The target is the DUF4224 domain-containing protein from Alcaligenaceae.

Target sequence: MPETSILLKRPELEELTGTKQPLRMAAWLERRHWVYEPPERRGEIPKVSRQHFEDRMSGKSTTPRRSGPRVDFFLTS

Starting antibody Fv, with heavy chain (HC) and light chain (LC) each numbered sequentially: VH: EVKLQESGGGLVQPGGSMKLSCVASGFTFSDQDMSWVRQSPEKGLEWVAEIDNKAQNYATHYAESVKGKFIISRDDSKSRLYLQMNSLRAEDTGIYYCVLHDDDGWGILYWGQGTSVTVSS VL: DIQLTQSPAFMAASPGEKVTITCSVSSSVRFSFFHWYQQKSETSPKPWIYGTSNLASGVPVRFSGSGSGTSYSLTISSMEAEDAATYYCQQNLLYPYTFGGGTKLEIK

In silico complex, binder last:
Amino acid sequence: MPETSILLKRPELEELTGTKQPLRMAAWLERRHWVYEPPERRGEIPKVSRQHFEDRMSGKSTTPRRSGPRVDFFLTS
Amino acid sequence: EVKLQESGGGLVQPGGSMKLSCVASGFTFSDQDMSWVRQSPEKGLEWVAEIDNKAQNYATHYAESVKGKFIISRDDSKSRLYLQMNSLRAEDTGIYYCVLHDDDGWGILYWGQGTSVTVSS
Amino acid sequence: DIQLTQSPAFMAASPGEKVTITCSVSSSVRFSFFHWYQQKSETSPKPWIYGTSNLASGVPVRFSGSGSGTSYSLTISSMEAEDAATYYCQQNLLYPYTFGGGTKLEIK
Repeated sequence: MPETSILLKRPELEELTGTKQPLRMAAWLERRHWVYEPPERRGEIPKVSRQHFEDRMSGKSTTPRRSGPRVDFFLTS
Repeated sequence: EVKLQESGGGLVQPGGSMKLSCVASGFTFSDQDMSWVRQSPEKGLEWVAEIDNKAQNYATHYAESVKGKFIISRDDSKSRLYLQMNSLRAEDTGIYYCVLHDDDGWGILYWGQGTSVTVSS
Repeated sequence: DIQLTQSPAFMAASPGEKVTITCSVSSSVRFSFFHWYQQKSETSPKPWIYGTSNLASGVPVRFSGSGSGTSYSLTISSMEAEDAATYYCQQNLLYPYTFGGGTKLEIK
């Protein structure tokens, strides 16, 4: 069976966001209303599910745009 | 060791112009986004402008209060950051810091010693 | 613009006393984009706490940071004379990056 991570890897986030800086990746995701978890420590990358990435890149909408706090994992507790 | 040294401050009359310079060493300057932050008794700390690195095509960002008046620029061959300040007013008075951001984006990692700008008639 | 409001603007504490400084943010920010700086008289600010709770290099372990959303705090578990300084909060999620007005902390 294929080895597929449930989260995007660093090279994939670099390609998606156009930056190597984790917090600039996170800001890029935030501005475009992606669902992600921000880094908690230096050296960590944002956590974006592969399913969410595939849905966004296929044109499917998984999360409506909001004017307030980001819709993310906080809402699924 | 990272070092940031500002210069070019001084006294200037309202409506005047001034160019600040910052000499950087201890890191690969062309890889880094650079900013100016100012400090005054009235407004405290205020981010002024940022210029992104070469890979980001030197994109610039400005605080609304200085947009159209100030021009941030850099010369990577000399490891220098600049701030051209035009149409100066009393509210632009303060200490201007050259700053280096954390590589990952976790805020400001290094601050220069600052250069003092006084706009007074 | 995201506004940061620090409280108190000024406080004094005796040696050994617990100190808490707060910063309210006008729009929710993620903890990764919230930072604290320390500035002593006649010197430049320096990084103190980044990403809400991570101590910068050389910061004593008596300092801690916490918070989420719109409410953040910096805590000193036991005040020491060298902790007298002005502390600033900052957000760098959205341009323009913004700072709190500062909290001047003195030793009694």

All structures and binding effects below come from computation rather than measurement.

## Variant 1: HC 104 and LC 50

Relative to the starting design, HC D104->E with LC Y50->K seems to leave predicted complex formation about the same. HC D104, in CDR-H3, rests against target P22 and hydrogen-bonds to the backbone of L23 and G43. LC Y50, a framework residue, packs against and hydrogen-bonds to target R42. The variant's pose is uncertain, so contacts cannot explain the tie. The starting design remains the incumbent.

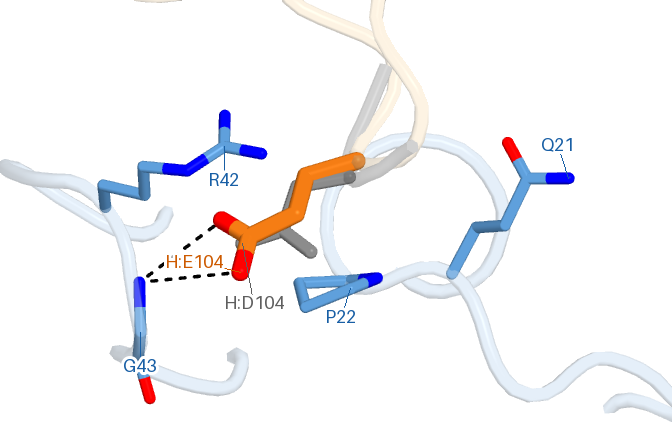
HC D104->E near target Q21, P22, R42 and G43, with the old side chain gray, the new one orange and target residues blue. Dashes in these pictures mark polar contacts in a single prediction; the discussion ignores those that don't recur across predictions.

## Variant 2: LC 31, 33 and 97

For LC F31->T, F33->R and Y97->H, the takeaway is that predicted binding deteriorates. In CDR-L1, F31 contacts target P38 and E40, while F33 covers target L23, A26 and A27. LC Y97 only grazes target R24. No reliable pose emerges, but a charged arginine plausibly suits the nonpolar patch under LC 33 poorly.

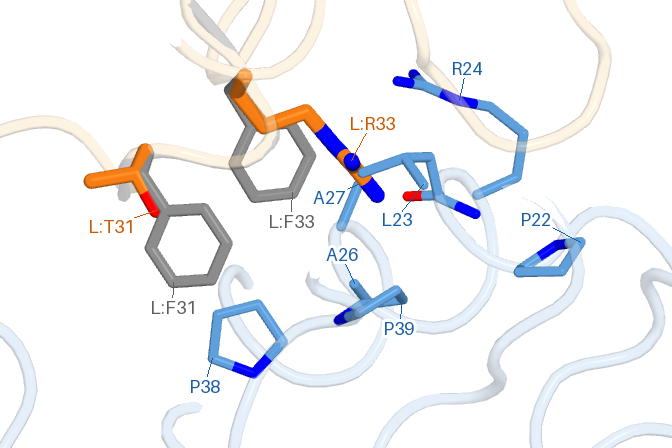
LC F33->R and F31->T laid onto the earlier pose, near target L23, A26, A27 and P38.

## Variant 3: LC 31, 33 and 93

Combining LC F31->Y, F33->S and L93->F is predicted to impair binding. Serine has little surface with which to cover target L23, A26 and A27, and phenylalanine adds bulk where L93, in CDR-L3, meets target E30. Either could matter, but the new contacts are unresolved.

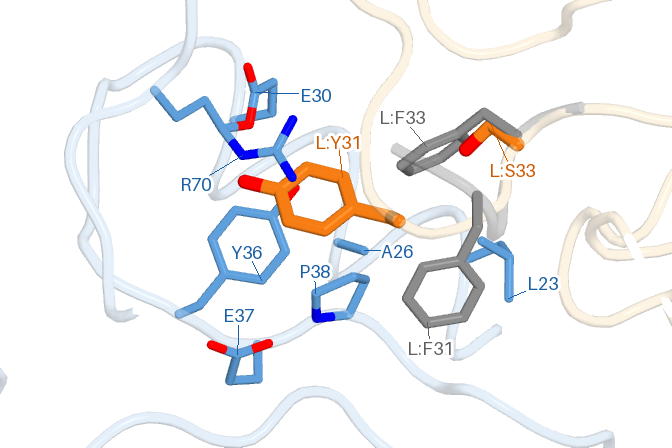
LC F31->Y and F33->S laid onto the earlier pose, near target L23, A26, E30 and P38.

## Variant 4: HC 101 and 106

Introduced into CDR-H3, HC H101->F and W106->F compromise the computed affinity. H101 has no stable target contact, whereas W106 lies across target L23 and the stretch from P39 to R42. With no dependable pose, the smaller ring at 106 cannot be separated from an indirect effect of 101 on the loop.

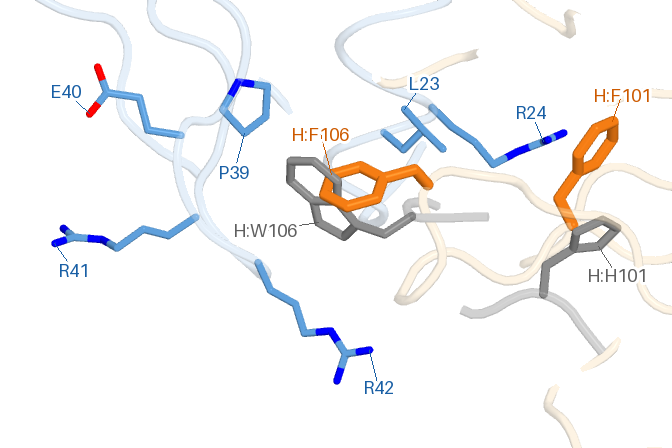
HC W106->F and H101->F near target L23, R24 and P39 to R42.

## Variant 5: LC 32, 92 and 95

The variant carrying LC S32->Y, N92->W and Y95->W loses predicted affinity. S32 sits against target L23 and hydrogen-bonds to the backbone of P39. LC N92 has no persistent contact, and LC Y95 brushes target R31. Every replacement is larger, so crowding is possible, although the pose is too uncertain to show it.

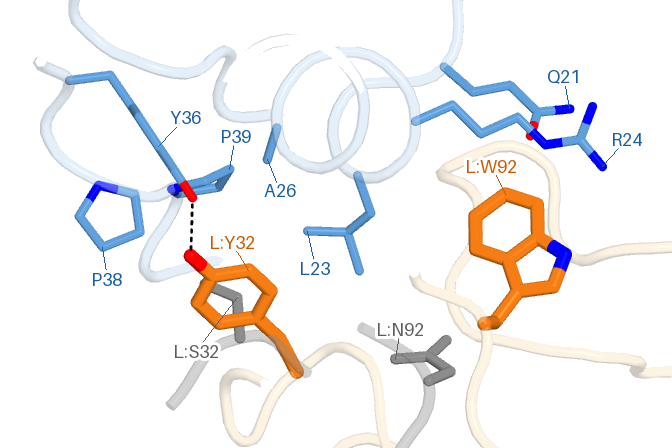
LC S32->Y and N92->W near target L23, R24, P38 and P39.

## Variant 6: LC 32, 54 and 97

LC S32->W, N54->H and Y97->W give a worse predicted binder, again without a reliable pose. Tryptophan may be too large for the space beside target L23 and P39. The CDR-L2 mutation also risks the hydrogen bond from N54 to the backbone of target E40, so the cause remains open.

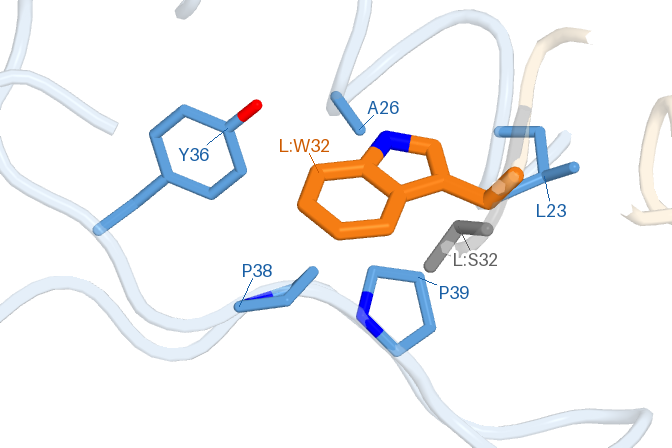
LC S32->W near target L23, A26, Y36, P38 and P39.

## Variant 7: LC 50

Relative to the incumbent, LC Y50->P appears to disfavor complex formation in the model. Proline cannot reproduce the tyrosine's hydrogen bond to target R42, and the new pose is unresolved. Since lysine here accompanies a tie in variant 1, backbone distortion may matter more than losing the ring.

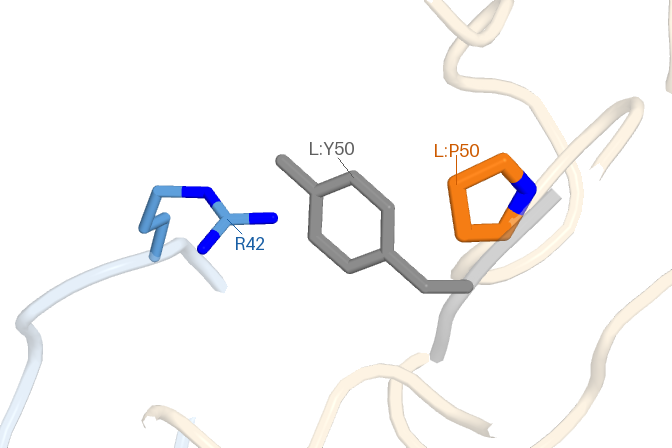
LC Y50->P beside target R42.

## Variant 8: LC 31 and 33

With LC F31->Y and F33->Y, computed binding deteriorates. Each mutation adds only a hydroxyl group. At LC 33, that group may be costly to bury against target L23, A26 and A27, but no trustworthy pose tests this idea. The starting design is still the incumbent.

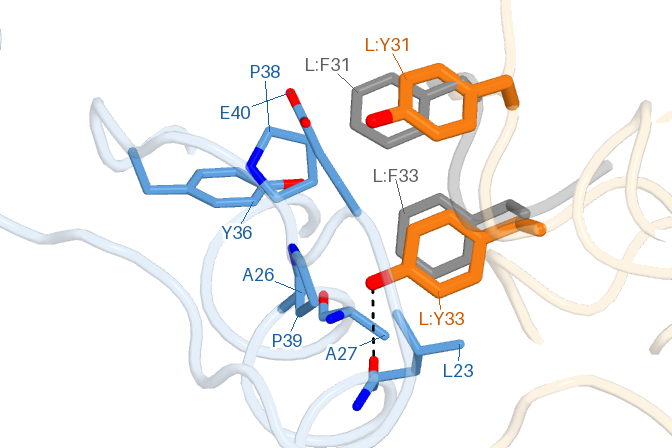
LC F33->Y and F31->Y near target L23, A26, A27, P38 and E40.

## Variant 9: LC 32

LC S32->I is predicted to improve binding greatly. Isoleucine gives up the hydrogen bond to the target P39 backbone and packs against L23, P38 and P39. Nearby, LC F33 gains contact with target E30 and LC L93 with target A27, while LC F31 loses target E40. A branched aliphatic side chain probably fills this nonpolar site better than serine, without the bulk of the aromatics tried earlier. This variant becomes the incumbent.

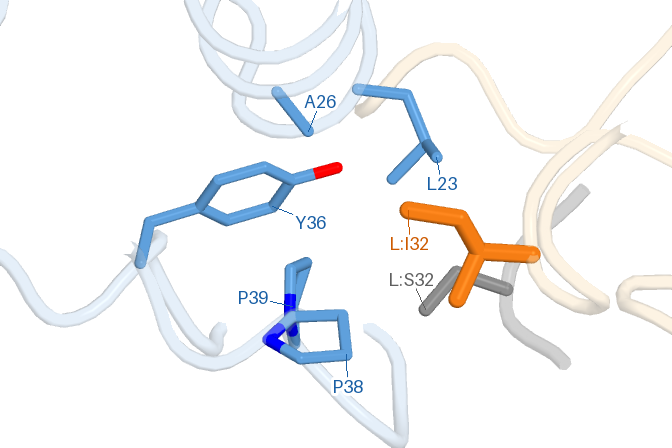
LC S32->I near target L23, A26, Y36, P38 and P39.

## Variant 10: HC 103 and 104, LC 30

Introducing HC D103->L, HC D104->M and LC R30->V severely compromises predicted affinity. In the incumbent, LC R30 forms a salt bridge with target E30 and lies against Y36 and P38. HC D103 skims target Q21, and HC D104 engages target P22, L23 and G43. No convincing pose results, but losing the salt bridge and the acidic groups near target R42 could both contribute.

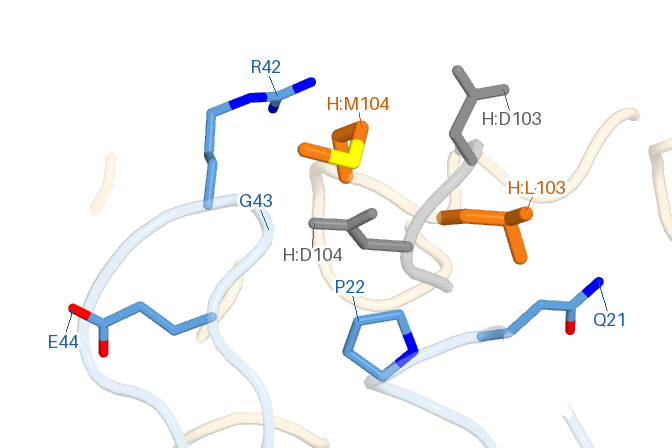
HC D104->M and D103->L near target Q21, P22, R42 and G43.

## Variant 11: LC 30 and 94

The LC R30->K and L94->D variant gains predicted affinity. Lysine preserves the arginine's salt bridge to target E30 and its packing on E30, Y36 and P38. Aspartate keeps the leucine's contact with target R31 and adds a salt bridge to it. That charge pair is a plausible source of the gain, though neither mutation is tested alone. Both join I32 in the incumbent.

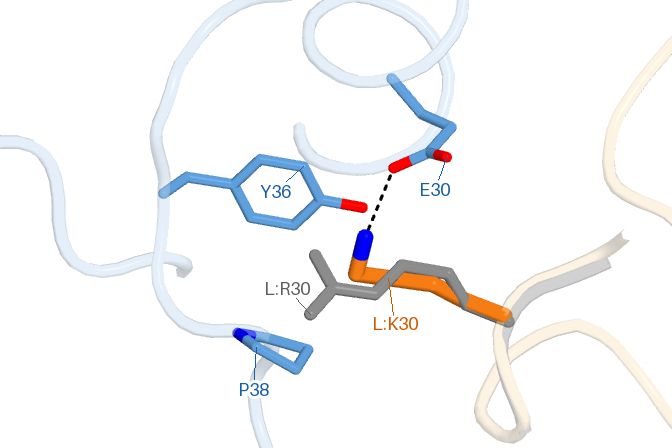
LC R30->K near target E30, Y36 and P38.

## Variant 12: LC 31, 33 and 97

LC F31->L, F33->L and Y97->R yield a much worse predicted binder. In the incumbent, F31 touches target P38, F33 spans target L23, A26, A27 and E30, and Y97 hydrogen-bonds to target R24. The leucines may cover less surface, and arginine may repel R24. The variant's pose is too uncertain to distinguish these explanations.

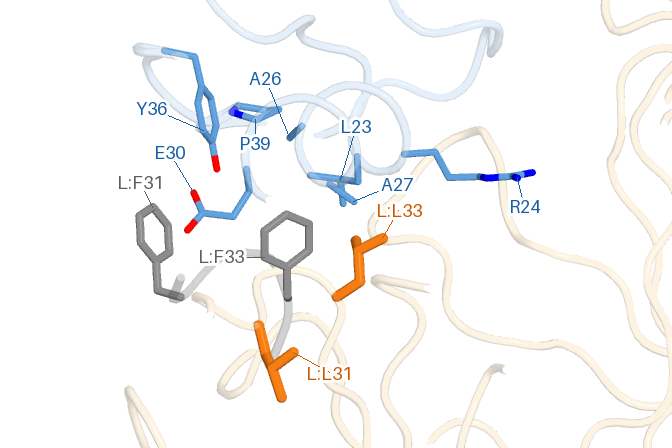
LC F33->L and F31->L near target L23, A26, A27, E30 and P39.

## Variant 13: LC 50, 92 and 93

Against the incumbent, LC Y50->A, N92->A and L93->P seem to strongly disfavor modelled complex formation. The pose shifts, LC 50 loses target R42, and LC 92 loses its backbone hydrogen bond to target R24. LC P93 retains contact with target A27, E30 and R31.

HC D102 also loses its salt bridge to target R42, and HC D33 trades a hydrogen bond to target Q21 for a salt bridge to R24. The new contacts, including a backbone hydrogen bond from HC D104 to target R42, apparently do not compensate.

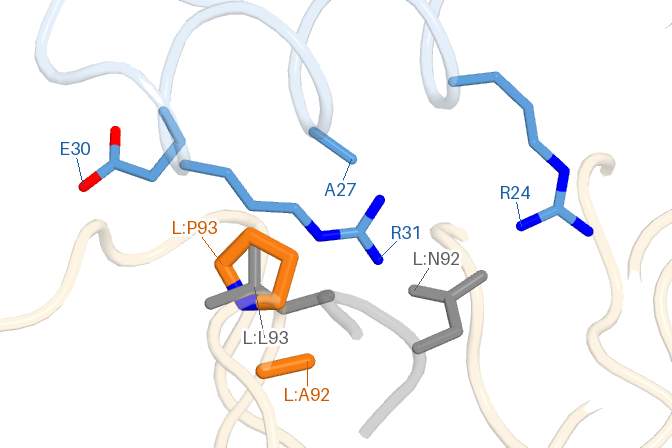
LC L93->P and N92->A near target R24, A27, E30 and R31.

## Variant 14: HC 106, LC 29 and 31

The takeaway for HC W106->G, LC V29->I and LC F31->Y is that predicted binding improves. Glycine surrenders the tryptophan's broad packing and only grazes target L23. LC 29 has no stable contact before or after, and LC Y31 lightly touches target P38 and P39.

Elsewhere, HC D104 exchanges packing on target P22 for L23 and gains a salt bridge to R42, while HC D103 gains a backbone hydrogen bond to target Q21. HC D33 loses its bond to Q21, and HC D102 its packing on R42. Glycine may let CDR-H3 settle differently, which phenylalanine in variant 4 might not allow, but no mutation is isolated. All three are carried forward.

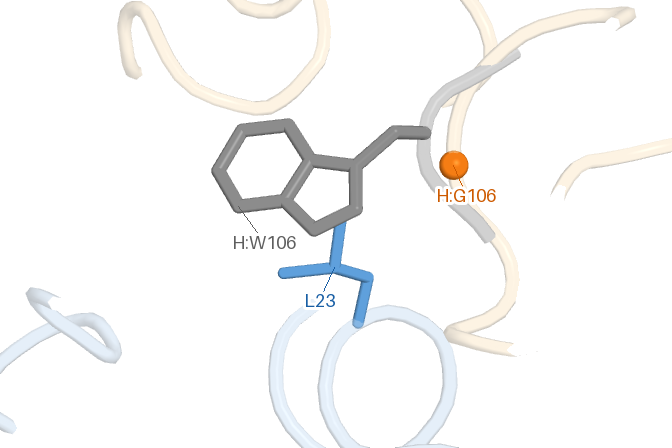
HC W106->G beside target L23, with the old binder laid onto the new pose.

## Variant 15: HC 57

HC N57->D leaves predicted binding essentially unchanged. Neither side chain at this CDR-H2 position makes a lasting target contact, so the added charge probably has no partner. The incumbent is retained.

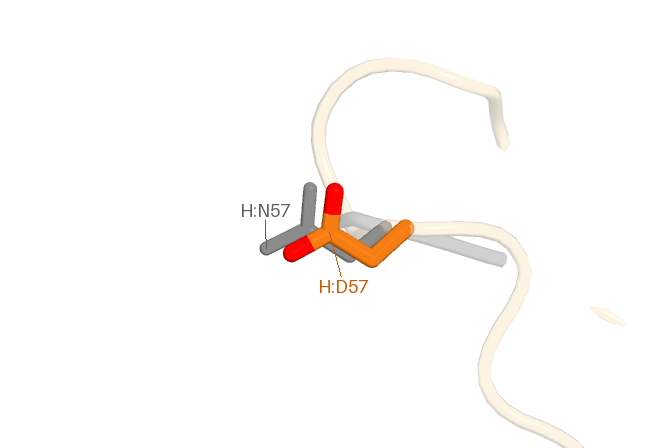
HC N57->D, with no target residue close enough to draw.

## Final design and target preferences

The best design is variant 14, with a confidently modelled interface and far better predicted binding than the start. It carries HC W106->G and LC V29->I, R30->K, F31->Y, S32->I and L94->D.

Final sequence: VH: EVKLQESGGGLVQPGGSMKLSCVASGFTFSDQDMSWVRQSPEKGLEWVAEIDNKAQNYATHYAESVKGKFIISRDDSKSRLYLQMNSLRAEDTGIYYCVLHDDDGGGILYWGQGTSVTVSS VL: DIQLTQSPAFMAASPGEKVTITCSVSSSIKYIFFHWYQQKSETSPKPWIYGTSNLASGVPVRFSGSGSGTSYSLTISSMEAEDAATYYCQQNLDYPYTFGGGTKLEIK

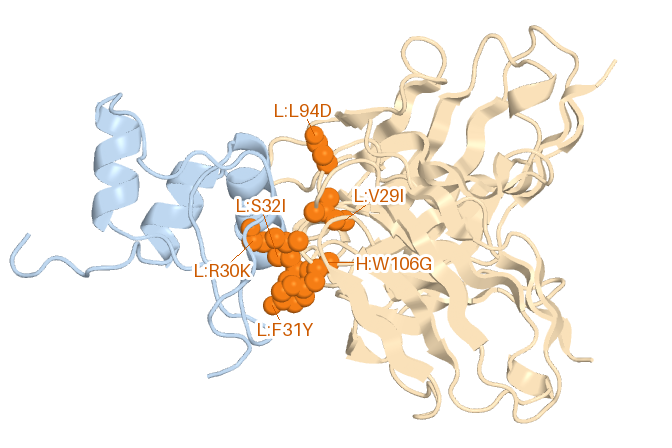
The final complex, with the target pale blue, the binder pale orange and side chains that differ from the start as orange spheres.

The predictions favor nonpolar coverage of target L23, A26, A27 and P38. Isoleucine at LC 32 has the clearest support, supplemented by phenylalanine at LC 33 and leucine at LC 93. Around this patch they favor complementary charges: a basic residue at LC 30 for target E30, aspartate at LC 94 for target R31, and aspartates at HC 102 and 104 for target R42.

Hydrogen bonds complete the modelled interface. The backbone of HC 103 to 105 engages target Q21, L23 and R24, and that of LC 92 and 93 engages target R24 and R31. LC Y97 bonds to target R24, and HC Q56 to the backbone of target G18. A large ring at HC 106 is not required.

The predictions argue against proline at LC 50. With less certainty, because these mutations occur only in combinations, they also disfavor aromatics at LC 32, replacing LC F33, and exchanging the charged residues at LC 30 and HC 103 and 104 for nonpolar ones.